Student: The target is a response regulatory domain-containing protein from Legionella, possibly just one domain of it: MPIPFILLVEDNLIALTTIQSLAKQSQCRWLSADNAELAFSLATENQFDLIITDLGLPDFSGLELATRIRDWEVLNNKKPVPIIGLTVHAMNEEALSAGMNDLFMKPLTKADFQKLLADYVSK

The starting minibinder is: SEEEARRFLRELRAELEVAREQGFFDREEMDLVVRYAEREAESFSPEERREVREELESYENDLEEAENQ

A model of the two together, with the target as the first chain:
């Protein structure tokens, strides 16, 4: 079974460290970005199985990041990567319109992470 | 500002609680978190910096107790 390869987008190092620890415990590979511009570059330069992004990023929002990734995928004939937003509030309509697949509340728990893998990193 | 410090403390507490429940940060992870929290707190008031330090110490004490069990 291939090892999941995940992009983690979070500008808060404490939250990022928590998610990286969850990914490590679940035996995933990952790259991390602390801003949306870097995240977009990594997303277009690599083939991730899943992208987990905070909505509040320092340069532009995770919603705009998702929109740009979707646009890039269409232009380059790529299959959509699952994109999951992390939020402090429930806001499904804007996330769905931006092309995100789901939203999870912060902080992300181990149970949440395992559910994301099961639901979106399918075999 | 006081609002920024309160937000940081709220986030710190929430993330440390997840770490307690999910198997604690390893040493390298905890070192990164401590250095980051101390750097962010440099602009906080002395009282707010003390609160940050107390949260980190509480977590480290809980980690030590977990390792002894």
């Amino acid at each position: 079974m291939p090892i999941p390869f995940i992009l983690l987008v979070e500008d808060n190092l404490i939250a990022l460290t928590t998610i990286q620890s969850l990914a490590k415990q679940s035996q995933c590979r990952w790259l991390s970005a602390d801003n949306a511009e870097l995240a977009f570059s990594l997303a277009t330069e690599n083939q991730f199985d899943l992208i987990i992004t905070d909505l509040g990023l320092p340069d532009f929002s995770g919603l705009e990041l998702a929109t740009r990734i979707r646009d890039w995928e269409v232009l380059n004939n790529k299959k959509p990567v699952p994109i999951i937003g992390l939020t402090v509030h429930a806001m499904n309509e804007e996330a769905l319109s931006a092309g995100m697949n789901d939203l999870f509340m912060k902080p992300l728990t181990k149970a949440d992470f395992q559910k994301l893998l099961a639901d979106y990193v399918s075999k | 500002s006081e609002e920024e410090a309160r937000r940081f403390l709220r986030e710190l507490r929430a993330e440390l609680e997840v770490a307690r429940e999910q198997g604690f940060f390893d040493r390298e992870e905890m070192d990164l978190v401590v250095r980051y929290a101390e750097r962010e707190a440099e602009s906080f008031s002395p009282e707010e910096r003390r609160e940050v330090r107390e949260e980190l110490e509480s977590y480290e004490n809980d980690l030590e107790e977990a390792e002894n069990q």

Tutor: Every structure and binding outcome here is a computed prediction, with nothing measured in an assay.

Student: Where does the binder variant p.Glu11Thr/p.Glu15Leu stand in binding relative to the starting design, our reference?

Tutor: It is predicted to fall behind. In the reference's first helix, Glu11 hydrogen-bonds to target Asn12, while Glu15 lies against target Ile14 and Ala15 and hydrogen-bonds to Thr18. The variant cannot be placed reliably on the target. Losing those bonds may be why, but either edit could be responsible.

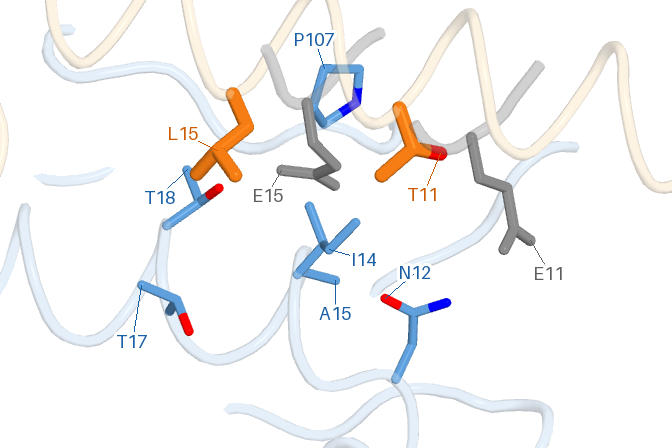
Binder edits p.Glu11Thr/p.Glu15Leu near target Asn12, Ile14 and Thr18, with old side chains gray, new ones orange and target residues blue. The close-ups each come from a single predicted structure, whose polar contacts are dashed; a bond that most other predictions lack is treated as absent in the text.

Student: Does p.Leu32Lys give the target a stronger partner than the reference?

Tutor: Yes, a stronger one in the prediction, so it becomes the reference. In the binder's second helix, Leu32 only grazes target Leu13. Lysine brushes Thr17 and Gln20 too, and binder Val33 gains contact with target Ile14. A flexible, charged side chain may suit this partly polar rim better.

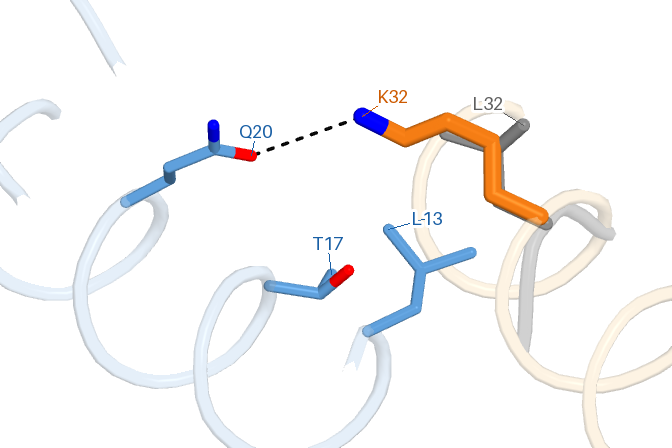
Binder edit p.Leu32Lys beside target Leu13, Thr17 and Gln20.

Student: Does p.Glu11Ala reduce binding?

Tutor: Yes, it reduces predicted binding, and no dependable pose emerges. Alanine cannot make the binder glutamate's hydrogen bond to target Asn12. As the only edit, it suggests that the long polar side chain helps position the binder.

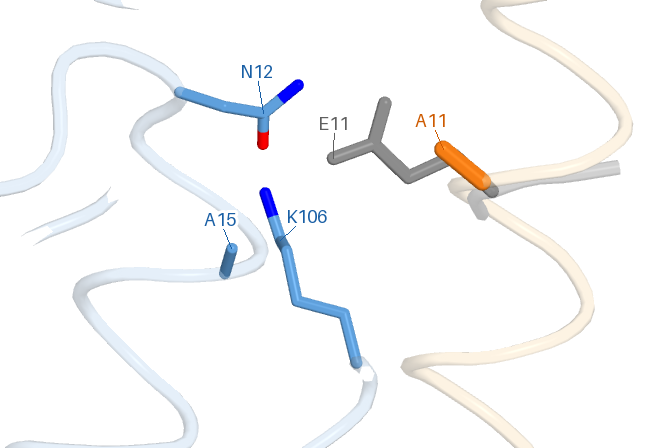
Binder edit p.Glu11Ala near target Asn12, Ala15 and Lys106.

Student: True or false: p.Glu15Tyr/p.Gln22Glu/p.Phe24Leu makes a weaker binder.

Tutor: False, it is predicted to be far stronger, and is the new reference. Binder Tyr15 gives up the hydrogen bond to target Thr18 but spans Ile14, Ala15, Thr18 and Pro107. In the binder's loop, Phe24 hardly reaches target Ser21, whereas Leu24 nestles against Thr18, Ser21 and Leu22. Binder Glu22 loses target Leu22 but keeps Lys110, whose charge it complements, and a backbone hydrogen bond with Gln25. Better coverage of nonpolar surface probably helps, though no edit can take sole credit.

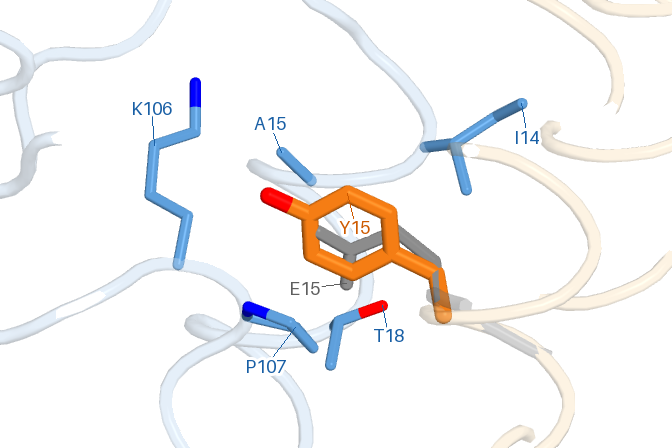
Binder edit p.Glu15Tyr among target Ile14, Ala15, Thr18 and Pro107.

Student: How does p.Tyr36Leu compare with the reference?

Tutor: Its modelled binding is behind. Tyr36, in the binder's second helix, covers target Asn12, Leu13 and Ile14. Leucine keeps only Leu13 and Ile14, and binder Leu24 and Glu29 lose packing against target Thr18 and Thr17, respectively. A broad ring seems to fit this patch better.

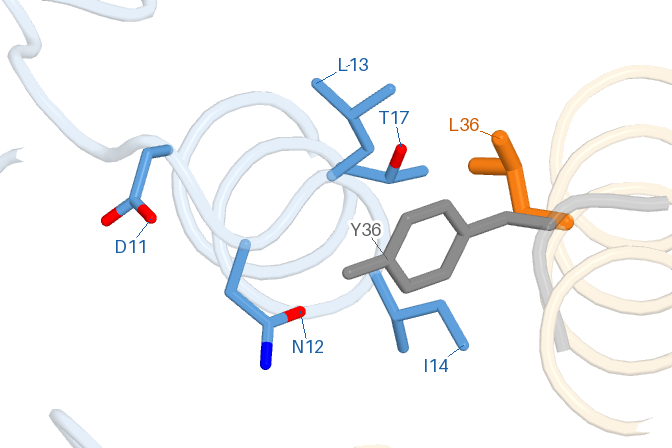
Binder edit p.Tyr36Leu beside target Asn12, Leu13 and Ile14.

Student: Is p.Phe8Met/p.Glu11Met/p.Leu24Lys a stronger partner?

Tutor: No, a weaker one is expected. Binder Met8 still meets target Ile14, but Met11 merely rests against target Asn12 without the hydrogen bond, and the binder's new Lys24 finds no lasting contact. The pose moves, taking binder Tyr15 and Val18 off target Pro107. Losing either the polar bond or the leucine's packing could contribute.

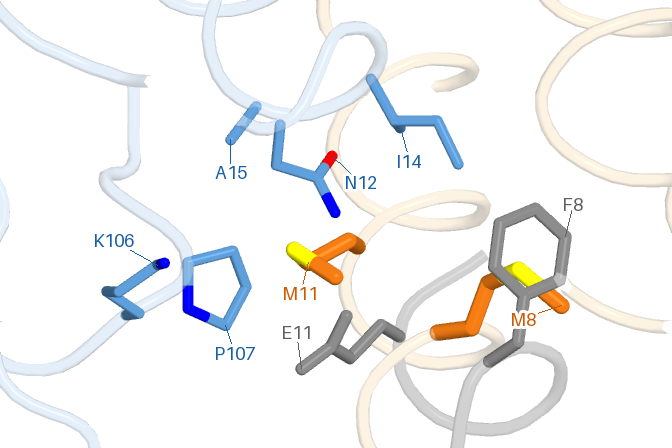
Binder edits p.Phe8Met/p.Glu11Met near target Asn12 and Ile14.

Student: Does p.Ala14Asp/p.Glu22Val/p.Asp26Glu reduce binding?

Tutor: Yes, predicted binding drops. The edited binder residues keep their partners: Asp14 touches target Pro107, Glu26 forms a salt bridge with target Lys24, and Val22 even adds target Leu22. However, binder Glu29 loses its hydrogen bond to target Ser21 and its salt bridge with Lys24, which may outweigh the contacts gained.

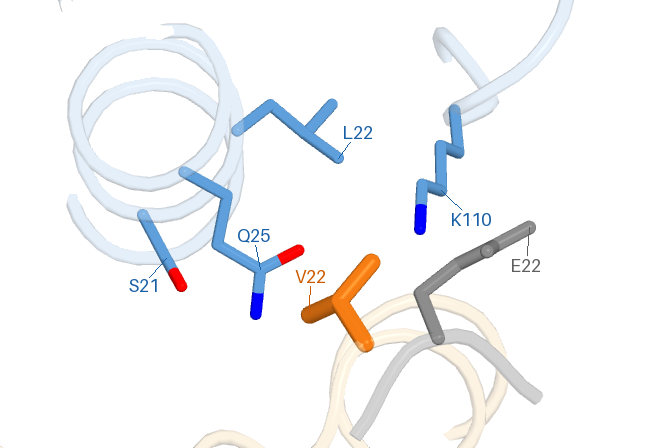
Binder edit p.Glu22Val near target Leu22, Gln25 and Lys110.

Student: True or false: p.Phe8Arg weakens binding.

Tutor: False; computed binding barely shifts, and the reference stays. The binder's Phe8 lies on target Ile14, while arginine only skims Asp11 and Asn12. Binder Glu11 loses its bond to target Asn12 and sits near Lys106 and the acidic Glu10 and Asp54. Binder Asp26 also loses its salt bridge. The contacts do not explain the tolerance, but neither bond appears indispensable.

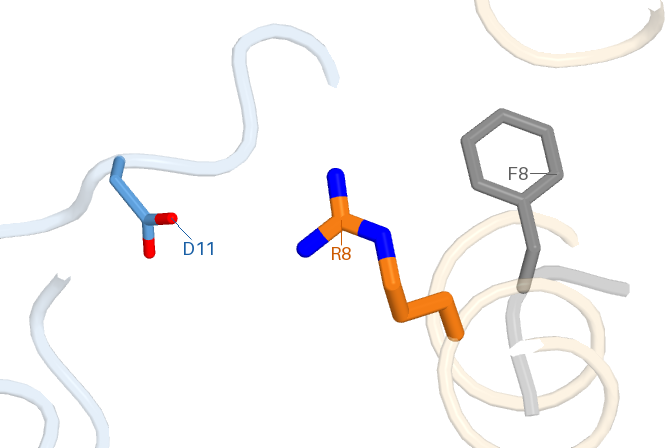
Binder edit p.Phe8Arg near target Asp11, with the old binder laid onto the new pose.

Student: Where does p.Tyr36Arg stand?

Tutor: Far behind the reference in predicted binding. Of the tyrosine's target partners, arginine keeps Leu13 and loses Asn12 and Ile14, and binder Tyr15 also leaves Ile14. Together with the leucine variant, this suggests that the patch prefers an aromatic ring and takes a charge especially poorly.

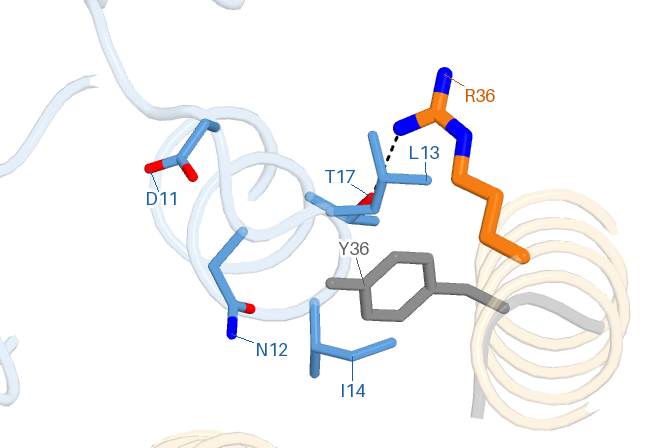
Binder edit p.Tyr36Arg beside target Asn12, Leu13 and Ile14.

Student: Does p.Ala14Asp alone make a stronger partner?

Tutor: No, an equivalent one by prediction, so it is not kept. Like alanine, the binder's aspartate touches target Pro107. Target Ser21 loses its hydrogen bond with binder Glu29 but gains a backbone one with binder Leu24. The earlier setback with this edit therefore probably involves p.Glu22Val or p.Asp26Glu.

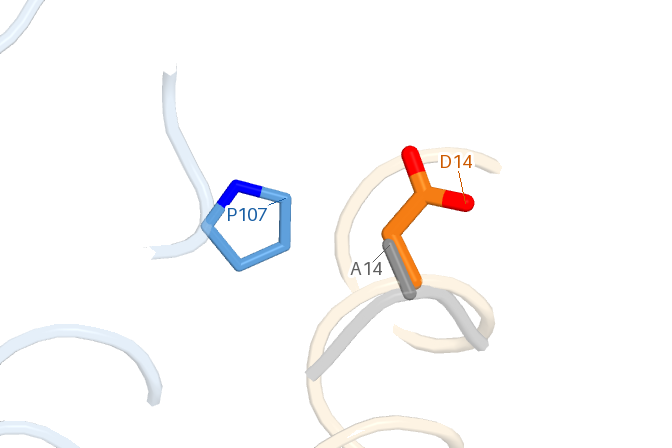
Binder edit p.Ala14Asp next to target Pro107.

Student: Does p.Arg35Glu/p.Ala37Ser reduce binding?

Tutor: No, it increases predicted binding, and both edits join the reference. They sit in the binder's second helix, where position 35 has no persistent target contact before or after, and Ser37, like alanine, just brushes target Ile14. The contacts leave this gain unexplained.

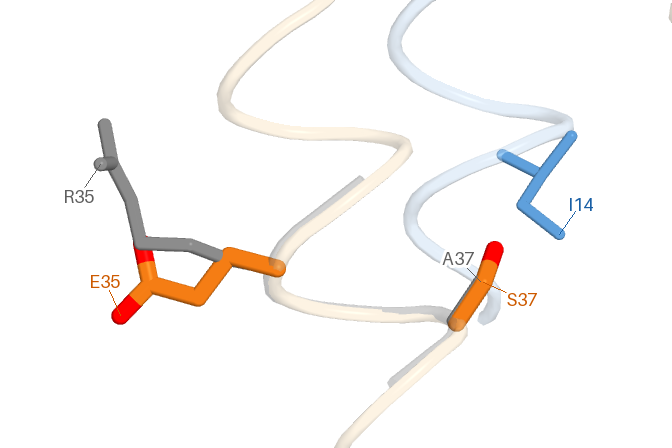
Binder edits p.Arg35Glu/p.Ala37Ser, with target Ile14.

Student: True or false: p.Tyr15Phe/p.Glu22Ser/p.Leu24Tyr makes a weaker binder.

Tutor: True, much weaker in the prediction. The binder shifts, and its Phe15 trades target Ala15 and Pro107 for Thr17. Binder Ser22 loses target Lys110, while binder Tyr24 contacts target Lys24 in place of Ser21, Leu22 and Gln25. Binder Phe25 also leaves target Thr17 and Thr18. The bulkier loop residue may not fit, but the edits cannot be separated.

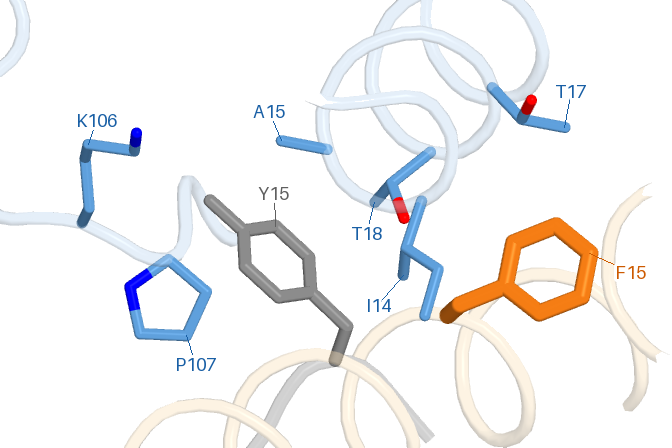
Binder edit p.Tyr15Phe among target Ile14, Ala15, Thr17, Thr18 and Pro107.

Student: How does p.Val18Ala/p.Ser58Ala compare with the reference?

Tutor: It is predicted to be far behind, with no trustworthy pose. Val18, in the binder's first helix, sits against target Pro107 and Thr109, whereas Ser58, in its third, makes no regular contact. Shrinking the valine is the likelier cause, since alanine would leave a gap against that target loop.

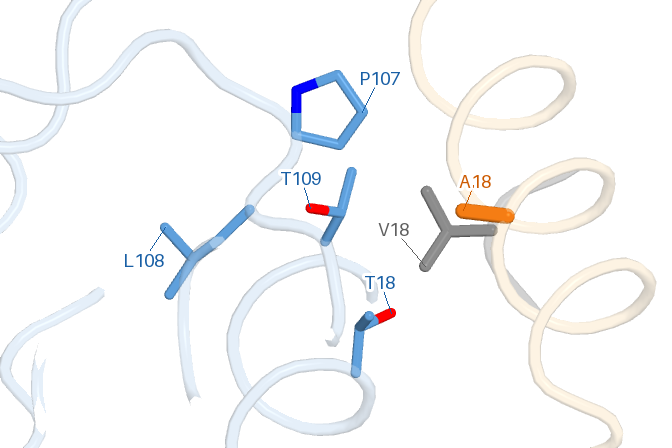
Binder edit p.Val18Ala near target Pro107 and Thr109, with the variant laid onto the earlier design's pose.

Student: Does p.Ala14Arg/p.Glu17Arg/p.Asn61Arg give the target a stronger partner?

Tutor: No, a comparable one is expected, so the reference stands. Binder position 14 still touches target Pro107, and positions 17 and 61 remain without steady partners. Binder Glu22 gains a hydrogen bond to the backbone of target Lys110, while binder Leu24 loses target Gln25. The added charges probably point mostly into solvent.

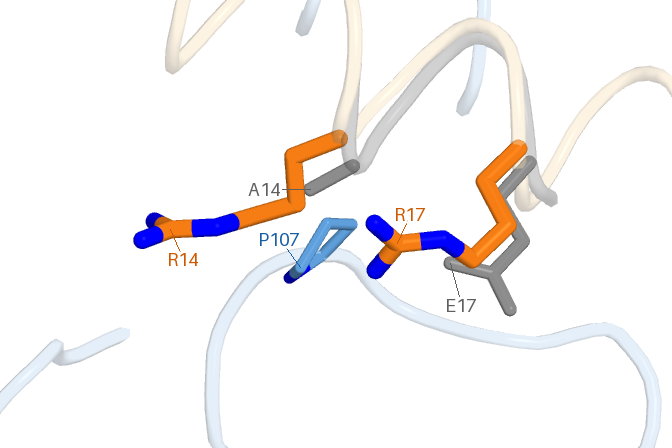
Binder edits p.Ala14Arg/p.Glu17Arg, with target Pro107.

Student: Does p.Leu24Met/p.Phe25Leu/p.Asp26Glu reduce binding?

Tutor: Yes, modelled binding falls sharply. In the binder's loop, Met24 keeps only target Leu22. Leu25 holds target Thr17 and Thr18 but loses the phenylalanine's packing and backbone hydrogen bond with Ser21. Binder Glu26 scarcely reaches target Lys24, and binder Glu29 loses its salt bridge there too. The loop seems to depend on closely matched shapes, though no single edit can be blamed.

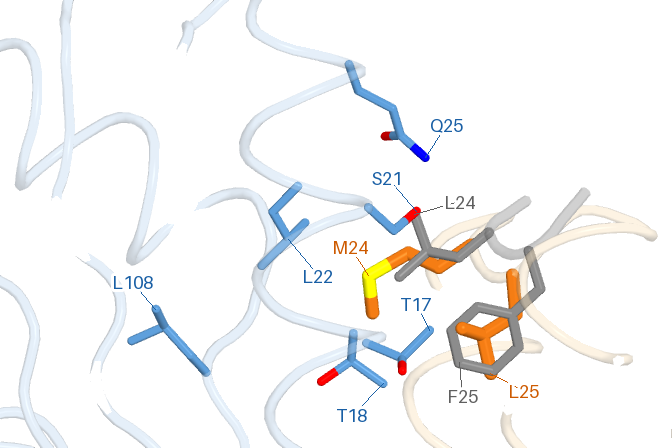
Binder edits p.Leu24Met/p.Phe25Leu near target Thr17, Thr18, Ser21 and Leu22.

Student: True or false: p.Tyr15Phe/p.Leu24Lys weakens binding.

Tutor: True, predicted binding is far weaker. The pose changes, binder Phe15 and Val18 leave target Pro107, and the binder's Lys24 replaces none of the leucine's contacts. Tyrosine's hydroxyl may matter, but both p.Tyr15Phe variants also replace binder Leu24, and the earlier p.Leu24Lys variant shifts even with tyrosine present. Losing the leucine is the common thread.

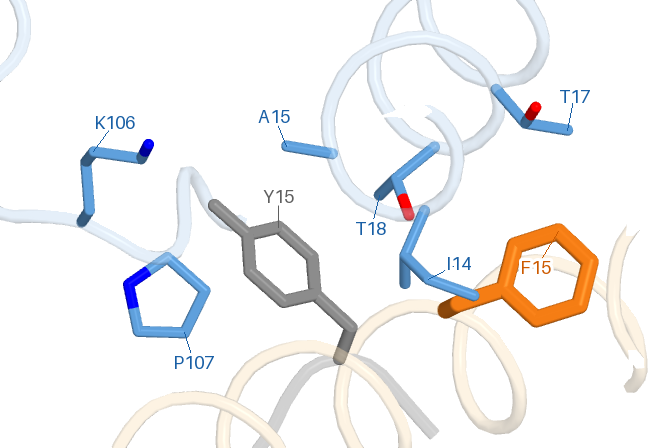
Binder edit p.Tyr15Phe near target Ile14, Thr17, Thr18 and Pro107.

Student: Where does p.Ala14Arg/p.Glu40Gln/p.Ser45Pro stand?

Tutor: Level with the reference in computed binding, and not carried forward. Binder Arg14 again keeps target Pro107. Position 40, in the binder's second helix, and position 45, in a loop, have no sustained target contact either way, which probably explains the tolerance.

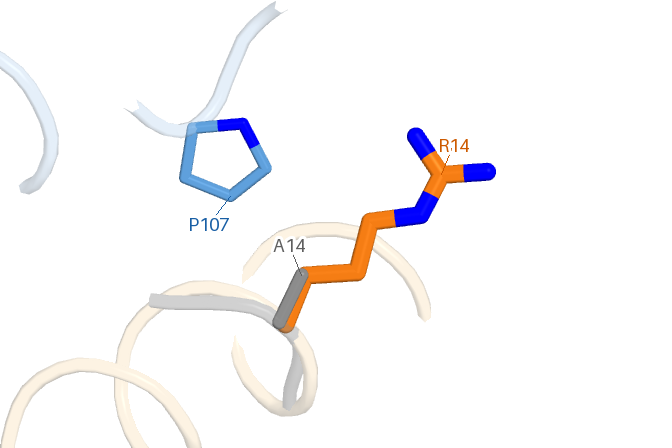
Binder edit p.Ala14Arg next to target Pro107.

Student: Is p.Ala14Phe/p.Tyr15Arg/p.Glu22Gln a stronger partner?

Tutor: No, it is predicted to be much weaker, and its placement is uncertain. Binder position 14 tolerates other residues, though phenylalanine is not tried alone, and Gln22 is present in the starting design. That makes Arg15 the main suspect, as it would replace a ring with a positive charge over target Ile14, Ala15 and Pro107.

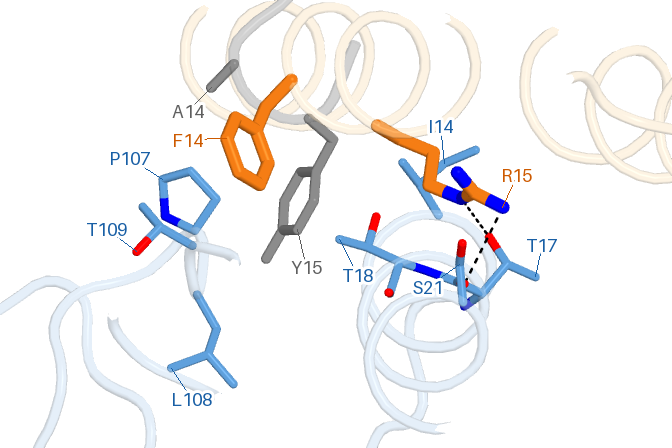
Binder edits p.Ala14Phe/p.Tyr15Arg near target Ile14, Thr18 and Pro107.

Student: Does p.Asn61Arg reduce binding?

Tutor: No, predicted binding holds, and the reference is unchanged. Neither side chain at this position in the binder's third helix engages the target consistently.

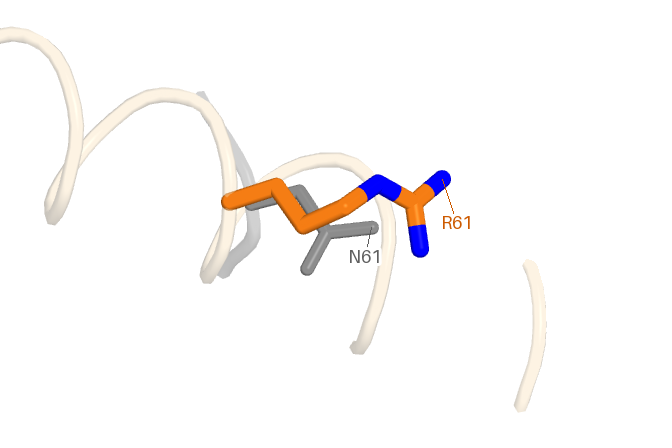
Binder edit p.Asn61Arg, with no target residue close enough to be drawn.

Student: Which design is best overall?

Tutor: The one carrying p.Glu15Tyr/p.Gln22Glu/p.Phe24Leu/p.Leu32Lys/p.Arg35Glu/p.Ala37Ser, which has a confidently modelled interface and is predicted to bind far better than the start: SEEEARRFLRELRAYLEVAREEGLFDREEMDKVVEYSEREAESFSPEERREVREELESYENDLEEAENQ

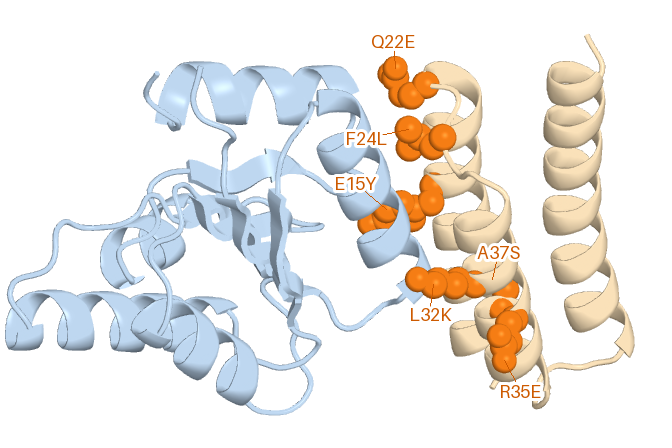
The final complex, with the target pale blue, the binder pale orange and side chains that differ from the start as orange spheres.

Student: What does this target want from a binder?

Tutor: The predictions favor close packing along the target helix from Leu13 to Gln25 and against the Pro107 loop. On the binder, that means tyrosine at 15 spanning target Ile14 to Pro107, valine at 18 against Pro107 and Thr109, and tyrosine at 36 over Leu13 and Ile14. In the binder's loop, they favor leucine at 24 and phenylalanine at 25, gripping the target around Ser21. Of these, only position 36 is changed on its own.

Around that core, they favor acidic binder residues: Glu11 near target Asn12, Glu22 near Lys110, and Asp26 and Glu29 facing target Lys24. Lysine suits binder position 32, and Glu35 with Ser37 helps for unclear reasons, while positions 8, 14 and 61 tolerate the single edits tried. The predictions argue against shrinking binder Glu11 or Val18, reshaping its loop at 24 to 26, giving up the ring at 36, or putting positive charge at 15, 24 or 36.